# Side-chain swaps in a minibinder against a PssE/Cps14G family glycosyltransferase

The target is a PssE/Cps14G family polysaccharide biosynthesis glycosyltransferase from Bacteroidales.

Target sequence: MIFITVGTQPQLFKRLFDEIVRLVENGTIMDDIVAQTGFNSVNSDKIKTFDFIPSQQLLEYVNKADLIVSHGGTGSIIPALKLGKKVIGIPRLSKFGEHINDHQMDLINQLSAEGFIIPIYDIKELGPKIIESINFVPKKFVSGQSEIISKISEFINNN

Starting binder sequence: DEEIEELKEKIIKKLGQFPEDRQKEITKLLIEAIERSKNIKKVLKKFVPDLTIAVLEYQFEQEQQ

Co-folded model of the target and the binder:
């Protein structure tokens, strides 16, 4: 099952849902798809949709998923990474009216550069990247804030 | 070395997301790690991902409060 989540921002993320519908309807994606759509309308009976769901229910879908397709929000991506899930990240961009700024780009750039997620910047990459995700091995997202000091200390003590 | 300078810039930017006392503590440990290993590039490459995780967890927890 592929789980899609786009946050709760009032701006539409239409280019994502238009491409998902295209890929499902042309048979490129055969997986079961569940989407948290926010304010977006999705015109396909092949996609199970929820506009908004409680955080606990969101986490249940993330845990069941084989792949997460997410906007560039920490509230969506960090829980998925903590569960060791494969994530495709797509930043909402101001030039498309999807967000008030481009801060989601910074998160996606940072995480992809370090091997935690698969980034998408051009929506046409979505189909190919879903296929590539089968063999993607994400870097482990171990608890970091409380552990960074102990990890450096262990390195020092072992060298 | 351009790679070392790029890694330093990443480290400084990520550290700036923490309170000042946390920045000082982590910086002190990184310098000690570099001195022990005698290899600045190895240390910076090793801990850039761990620092990214720490910053993102800190930001996520601040948003929950």
């Amino acid at each position: 099952m592929i789980f899609i989540t786009v946050g709760t921002q009032p701006q539409l993320f239409k280019r994502l849902f238009d491409e998902i519908v295209r890929l499902v309807e042309n048979g490129t994606i055969m997986d079961d798809i569940v989407a948290q759509t926010g304010f977006n309308s999705v015109n396909s009976d092949k996609i199970k949709t929820f506009d908004f769901i409680p955080s606990q229910q969101l986490l249940e879908y993330v845990n069941k998923a084989d792949l997460i397709v997410s906007h560039g929000g920490t509230g969506s991506i960090i829980p998925a990474l903590k569960l060791g899930k494969k994530v495709i990240g797509i930043p909402r961009l101001s030039k498309f009216g999807e967000h008030i700024n481009d801060h989601q780009m910074d998160l996606i750039n940072q995480l992809s550069a370090e091997g935690f997620i698969i980034p998408i910047y051009d929506i046409k990459e979505l189909g190919p990247k879903i296929i590539e995700s089968i063999n993607f091995v994400p870097k482990k997202f171990v608890s970091g804030q409380s552990e960074i000091i102990s990890k450096i200390s262990e390195f020092i003590n072992n060298n | 070395d351009e790679e070392i300078e790029e890694l330093k810039e990443k480290i400084i930017k990520k550290l700036g997301q923490f309170p000042e006392d946390r920045q000082k503590e982590i910086t002190k440990l990184l310098i000690e790690a570099i001195e022990r290993s005698k290899n600045i590039k190895k240390v910076l490459k090793k801990f850039v991902p761990d620092l990214t995780i720490a910053v993102l967890e800190y930001q996520f927890e601040q948003e929950q409060q």

All structures and binding effects described here are predicted by computation; they are not experimental measurements.

## Trial 1: P49F

P49F, in the binder's third helix, ranks worse than the starting design. Neither version can be placed reliably on the target, so contacts offer no explanation. The starting design remains the baseline.

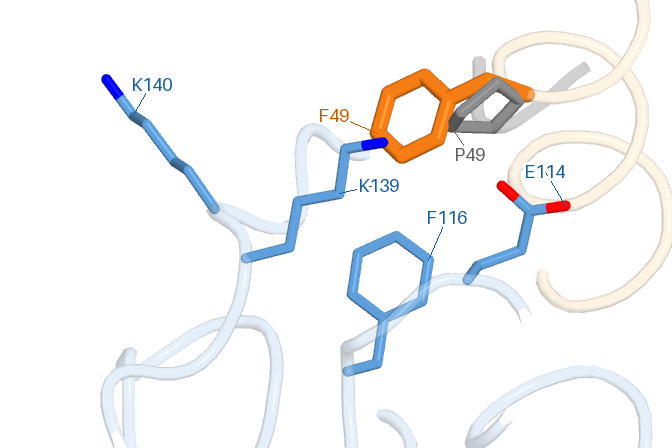
Binder swap P49F with target E114, F116, K139 and K140; in the close-ups the old side chain is gray, the new one orange and the target's residues blue. The close-ups each come from a single predicted structure, whose polar contacts are dashed; only those that persist from model to model count as bonds in the text.

## Trial 2: R22F

With R22F in helix 2, the modelled interface improves. The binder now adopts a well-defined position, with F22 against the target's helical residues Q145, I148 and I149. A phenyl ring probably suits these isoleucines better than a flexible, charged arginine does. This design becomes the baseline.

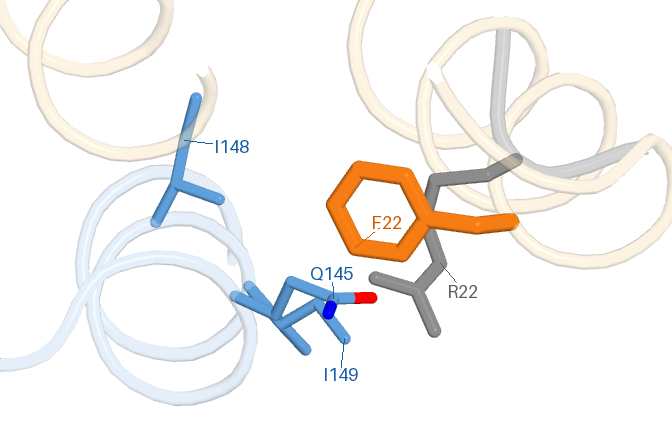
R22F beside target Q145, I148 and I149.

## Trial 3: E32Q

E32Q is predicted to be harmless, but brings no gain. Glutamate and glutamine both rest against target I156 from helix 2, which suggests that the contact depends on their shared carbon chain more than on charge. The baseline keeps E32.

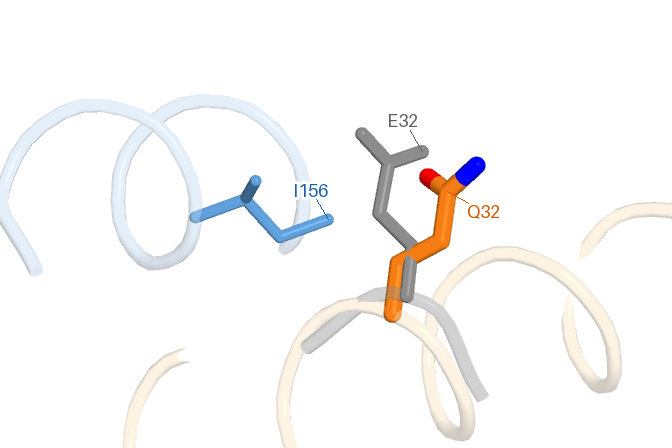
E32Q beside target I156.

## Trial 4: F60D

Computed binding goes down with F60D. In helix 3, F60 covers target T74, G75, I78 and P79, whereas the aspartate variant has no dependable placement. A short, charged side chain is probably a poor cover for this largely nonpolar patch, and F60 stays.

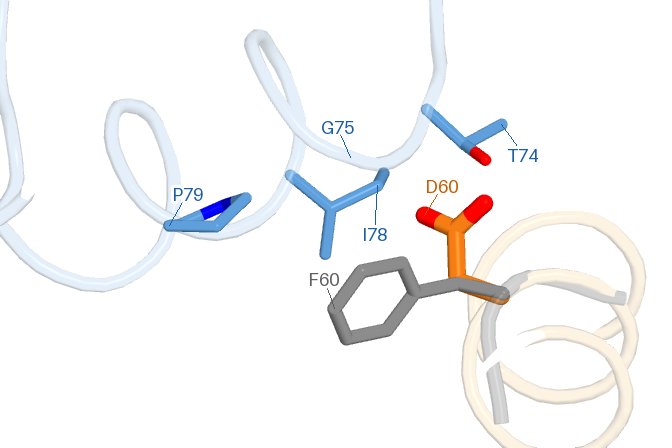
F60D, with the variant overlaid on the earlier design's pose, beside target T74, G75, I78 and P79.

## Trial 5: L56Y

L56Y makes the modelled interaction much stronger. The leucine in helix 3 touches target L107 and L111; tyrosine keeps L107, gives up L111 and reaches T74 and Q110. Its longer ring and polar tip plausibly suit this mixture of polar and nonpolar neighbours. Binder E61 also gains a salt bridge to target K82, so part of the benefit may be indirect. The baseline now carries R22F+L56Y.

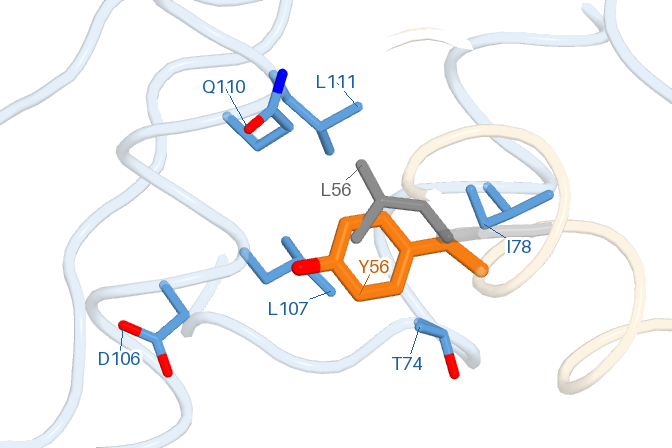
L56Y among target T74, I78, D106, L107, Q110 and L111.

## Trial 6: F22L

F22L ranks far worse than the baseline. Leucine retains target I149 but loses Q145 and I148. The contacts of binder F18, I26 and K42 with target Q145, I152 and F155, respectively, also disappear.

New hydrogen bonds, from binder K14 to target Q110 and binder T52 to target E114, do not compensate, nor does binder L29 reaching target I156. Hydrophobicity alone seems insufficient here: the broad ring may help seat the whole binder.

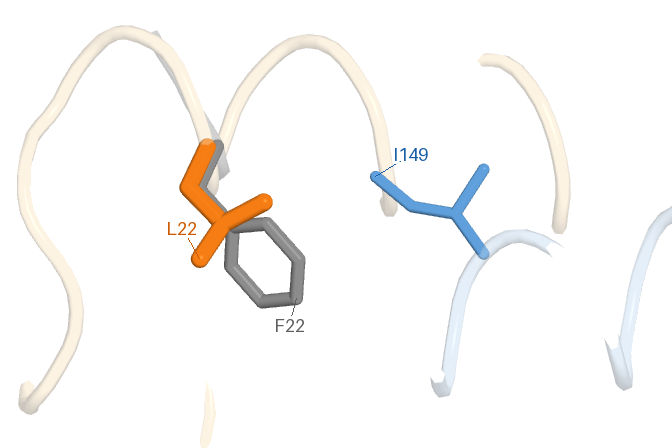
F22L, with the old binder overlaid on the new pose, beside target I149.

## Trial 7: R36D

The modelled interface deteriorates sharply with R36D. From helix 2, R36 lies along target I156 and N159 and hydrogen-bonds to the backbone of I156. Aspartate is much shorter and cannot donate a hydrogen bond to a backbone carbonyl, which may explain why the binder's position becomes uncertain.

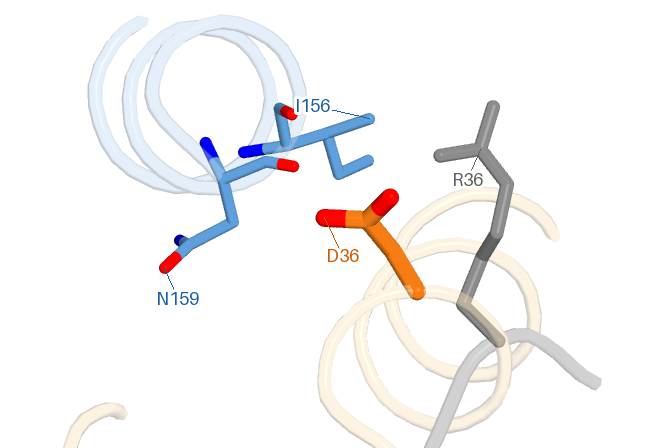
R36D near target I156 and N159.

## Trial 8: E57K

E57K is predicted to be very harmful. The glutamate in helix 3 forms a salt bridge with target K82, touches S143 and hydrogen-bonds to the backbone of G144. The lysine variant yields no trustworthy complex. The likely cause is that it brings a positive charge toward K82 and cannot accept the backbone hydrogen bond.

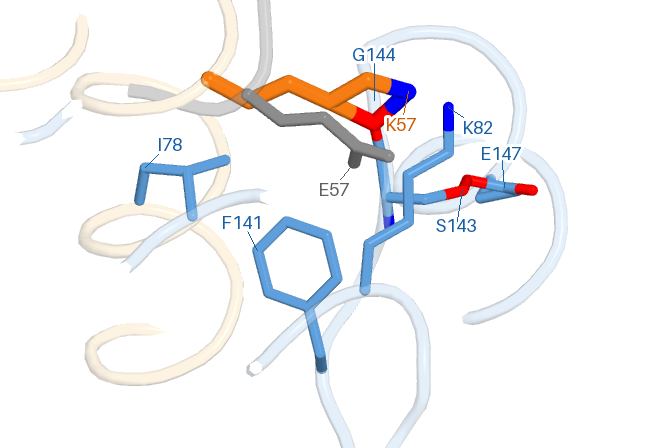
E57K among target I78, K82, F141, S143, G144 and E147.

## Trial 9: L29Q

Computed binding drops steeply with L29Q. The leucine in helix 2 sits against target I149 and I152, and without it the model cannot settle on an arrangement. Burying an amide between isoleucines would strip it of water without supplying hydrogen-bond partners, a plausible source of the loss.

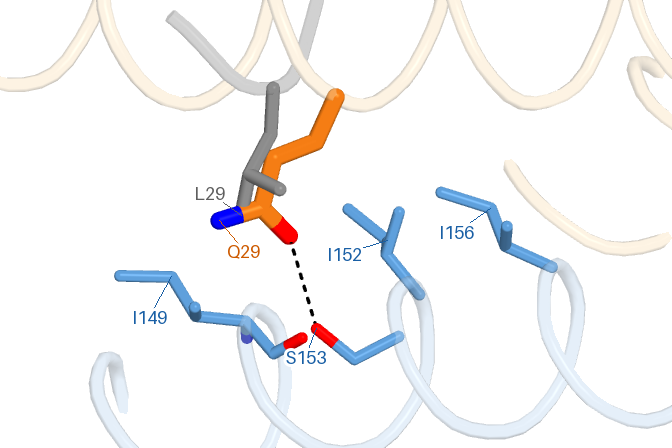
L29Q near target I149, I152, S153 and I156.

## Trial 10: A33Q

A33Q leaves the modelled interaction much weaker. One turn beyond L29, the binder's alanine meets target F155 and I156, while the glutamine variant has no clear binding position. A methyl group probably lets the helices approach closely, leaving little room for a long polar side chain.

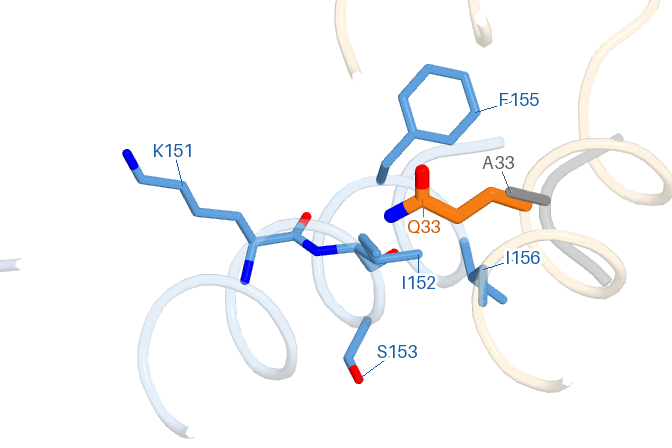
A33Q, with the variant overlaid on the earlier design's pose, beside target K151, I152, S153, F155 and I156.

## Trial 11: F22K

With F22K, the design ranks far worse. Lysine only grazes target Q145 and I149 and misses I148. Binder I26 loses target I152, and the salt bridge between binder E61 and target K82 breaks.

Binder K14, L29 and P49 gain contacts with target Q110, I156 and K139, respectively, but these are not enough. As with the original arginine, a slender cationic chain appears to be a poor substitute for the ring.

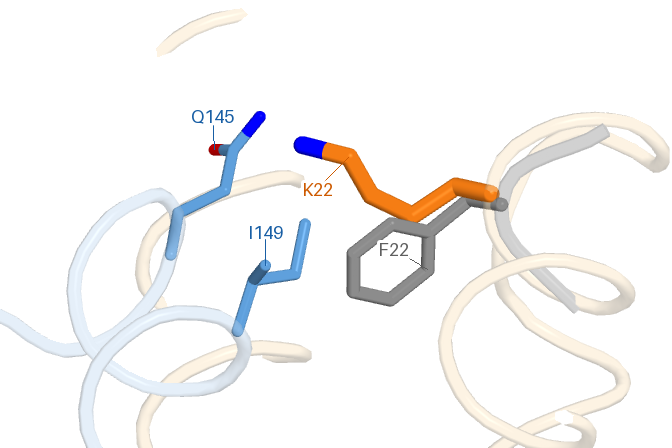
F22K, with the old binder overlaid on the new pose, beside target Q145 and I149.

## Trial 12: Y56N

Y56N causes a large fall in computed binding. Asparagine still touches target T74 and L107 but no longer Q110, and binder F22 slips away from target I148. Both leucine and asparagine fare worse than tyrosine here, suggesting that reach and ring surface matter more than simply being nonpolar or polar.

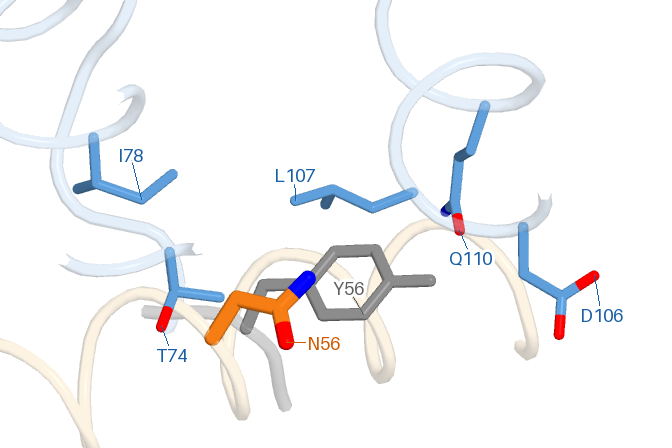
Y56N among target T74, I78, D106, L107 and Q110.

## Trial 13: F47I

The modelled interaction gets much weaker with F47I. In helix 3, F47 contacts target K151, I152 and F155; with isoleucine, the binder's placement is unreliable. Although also hydrophobic, the shorter, branched side chain probably cannot reproduce the ring's flat surface.

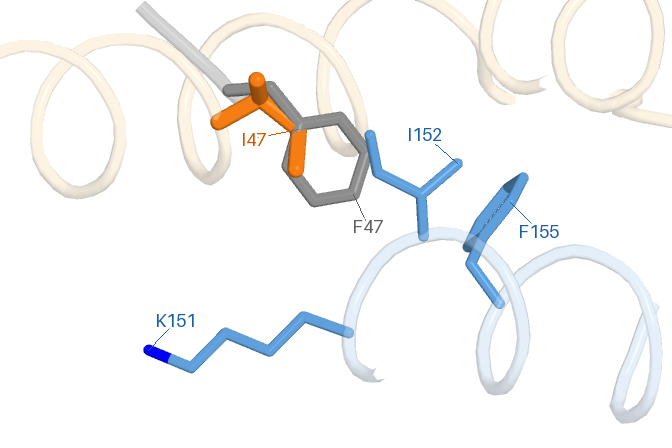
F47I near target K151, I152 and F155.

## Trial 14: P49N

P49N is predicted to be strongly harmful. The binder's proline only brushes target Q110 and E114, yet the asparagine variant loses its defined position. Such light contacts do not explain the loss. Since phenylalanine also fared worse here, proline may matter for the shape of helix 3.

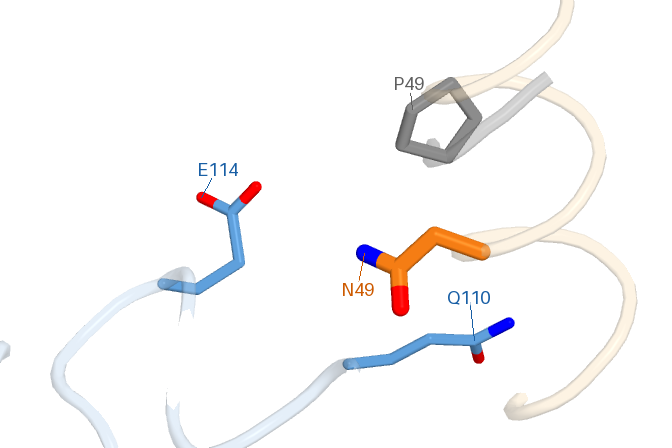
P49N near target Q110 and E114.

## Trial 15: F47N

F47N ranks worse than the baseline. Asparagine keeps target I152 but loses K151 and F155, again pointing to the value of the ring's breadth. The contacts do not explain why this polar swap costs less than isoleucine.

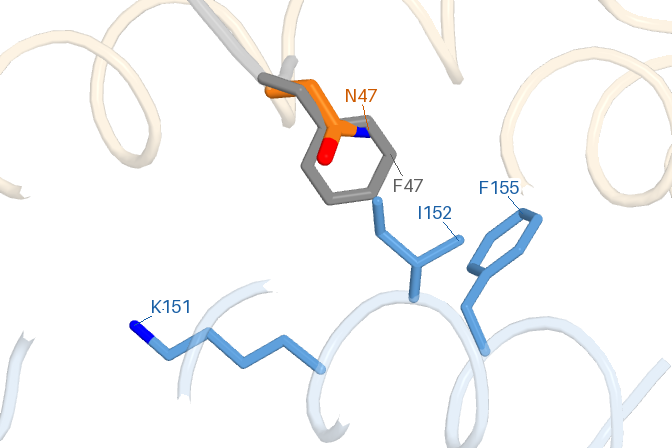
F47N near target K151, I152 and F155.

## Trial 16: F60Y

Computed binding goes up with F60Y. Tyrosine covers the same target residues as phenylalanine: T74, G75, I78 and P79. It preserves the ring that aspartate lacked, but no new hydrogen bond appears, so the contacts leave the gain unexplained. The swap is kept, making the baseline R22F+L56Y+F60Y.

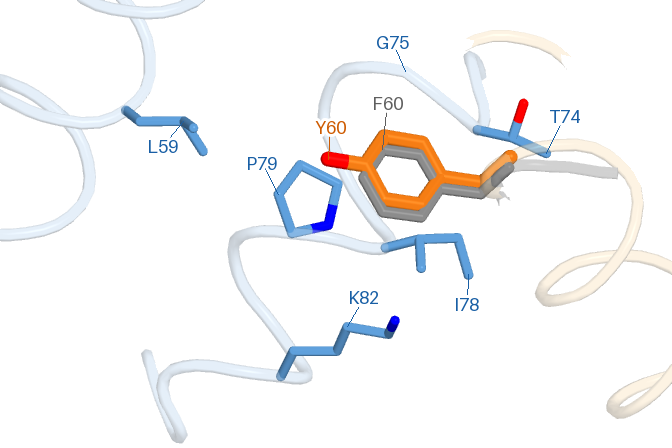
F60Y among target L59, T74, G75, I78, P79 and K82.

## Trial 17: F22L

On the baseline containing Y60, F22L makes the modelled interface deteriorate severely. Leucine this time holds target Q145 and loses I148 and I149, while binder I26 again parts from target I152. The surviving contact differs from trial 6, but in both cases leucine seems too small to span the patch.

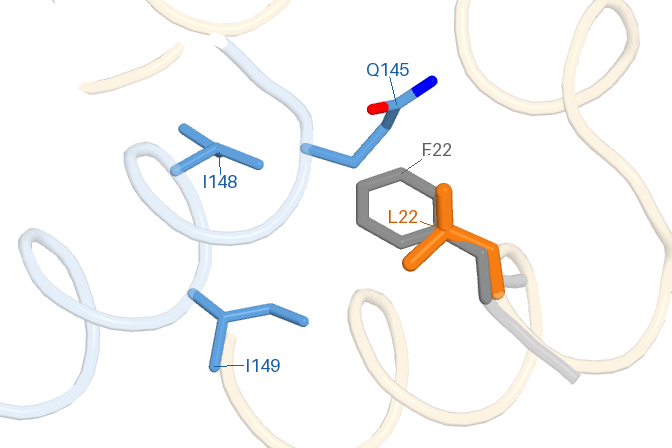
F22L near target Q145, I148 and I149.

## Trial 18: F22K

F22K on this same baseline ranks far worse. Lysine merely skims target Q145 and I149, and binder I26 loses target I152. That neighbouring contact vanishes in every replacement of F22, supporting the inference that the ring holds this stretch of helix 2 against the target.

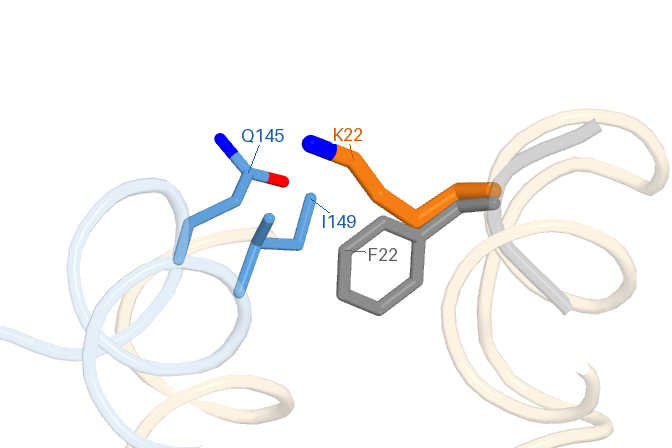
F22K, with the old binder overlaid on the new pose, beside target Q145 and I149.

## Trial 19: L29V

L29V lowers computed binding substantially. Valine keeps target I152 but loses I149, and binder R36 loses target N159. A new contact between binder I26 and target I148, and a hydrogen bond between binder E57 and target S143, do not offset this. Together with L29Q, the result suggests that the position needs both leucine's length and its nonpolar character.

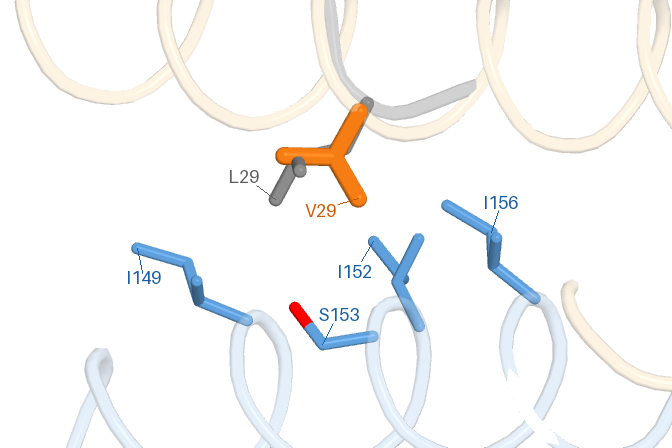
L29V near target I149, I152, S153 and I156.

## The resulting design

The best design is R22F+L56Y+F60Y, from trial 16. It ranks far better than the start and has a confidently predicted interface.

Final binder sequence: DEEIEELKEKIIKKLGQFPEDFQKEITKLLIEAIERSKNIKKVLKKFVPDLTIAVYEYQYEQEQQ

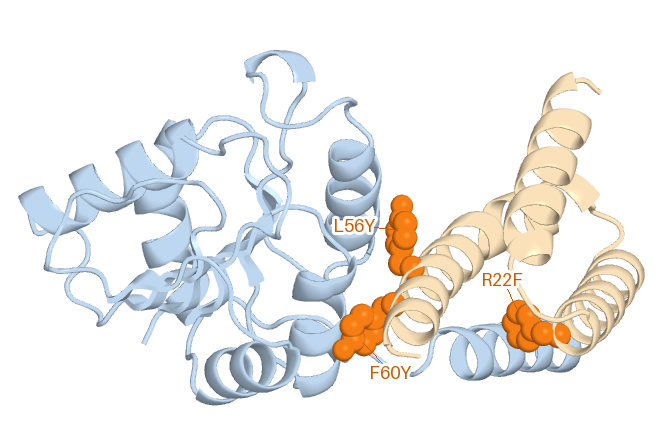
The whole final complex, with the target pale blue, the binder pale orange and the side chains that differ from the start as orange spheres.

## What the predictions favor

Along the target helix running from Q145 to I156, the predictions favor closely fitted nonpolar side chains. On the binder, this means phenylalanine at 22 for Q145, I148 and I149, and at 47 for K151, I152 and F155. Leucine at 29 spans I149 and I152, and a small alanine at 33 fits against F155 and I156.

On the neighbouring target surface, tyrosines are favored: binder Y56 against T74, L107 and Q110, and binder Y60 over T74, G75, I78 and P79. The preferred polar anchors are binder E57, paired with target K82 and the G144 backbone, and binder R36, bonded to the target's I156 backbone. Proline is favored at binder position 49 despite its light contact, while position 32 accepts glutamate or glutamine.

The predictions argue against trading the contact rings for aliphatic or small polar side chains, shortening L29, placing glutamine at 29 or 33, and reversing the charge at 36 or 57.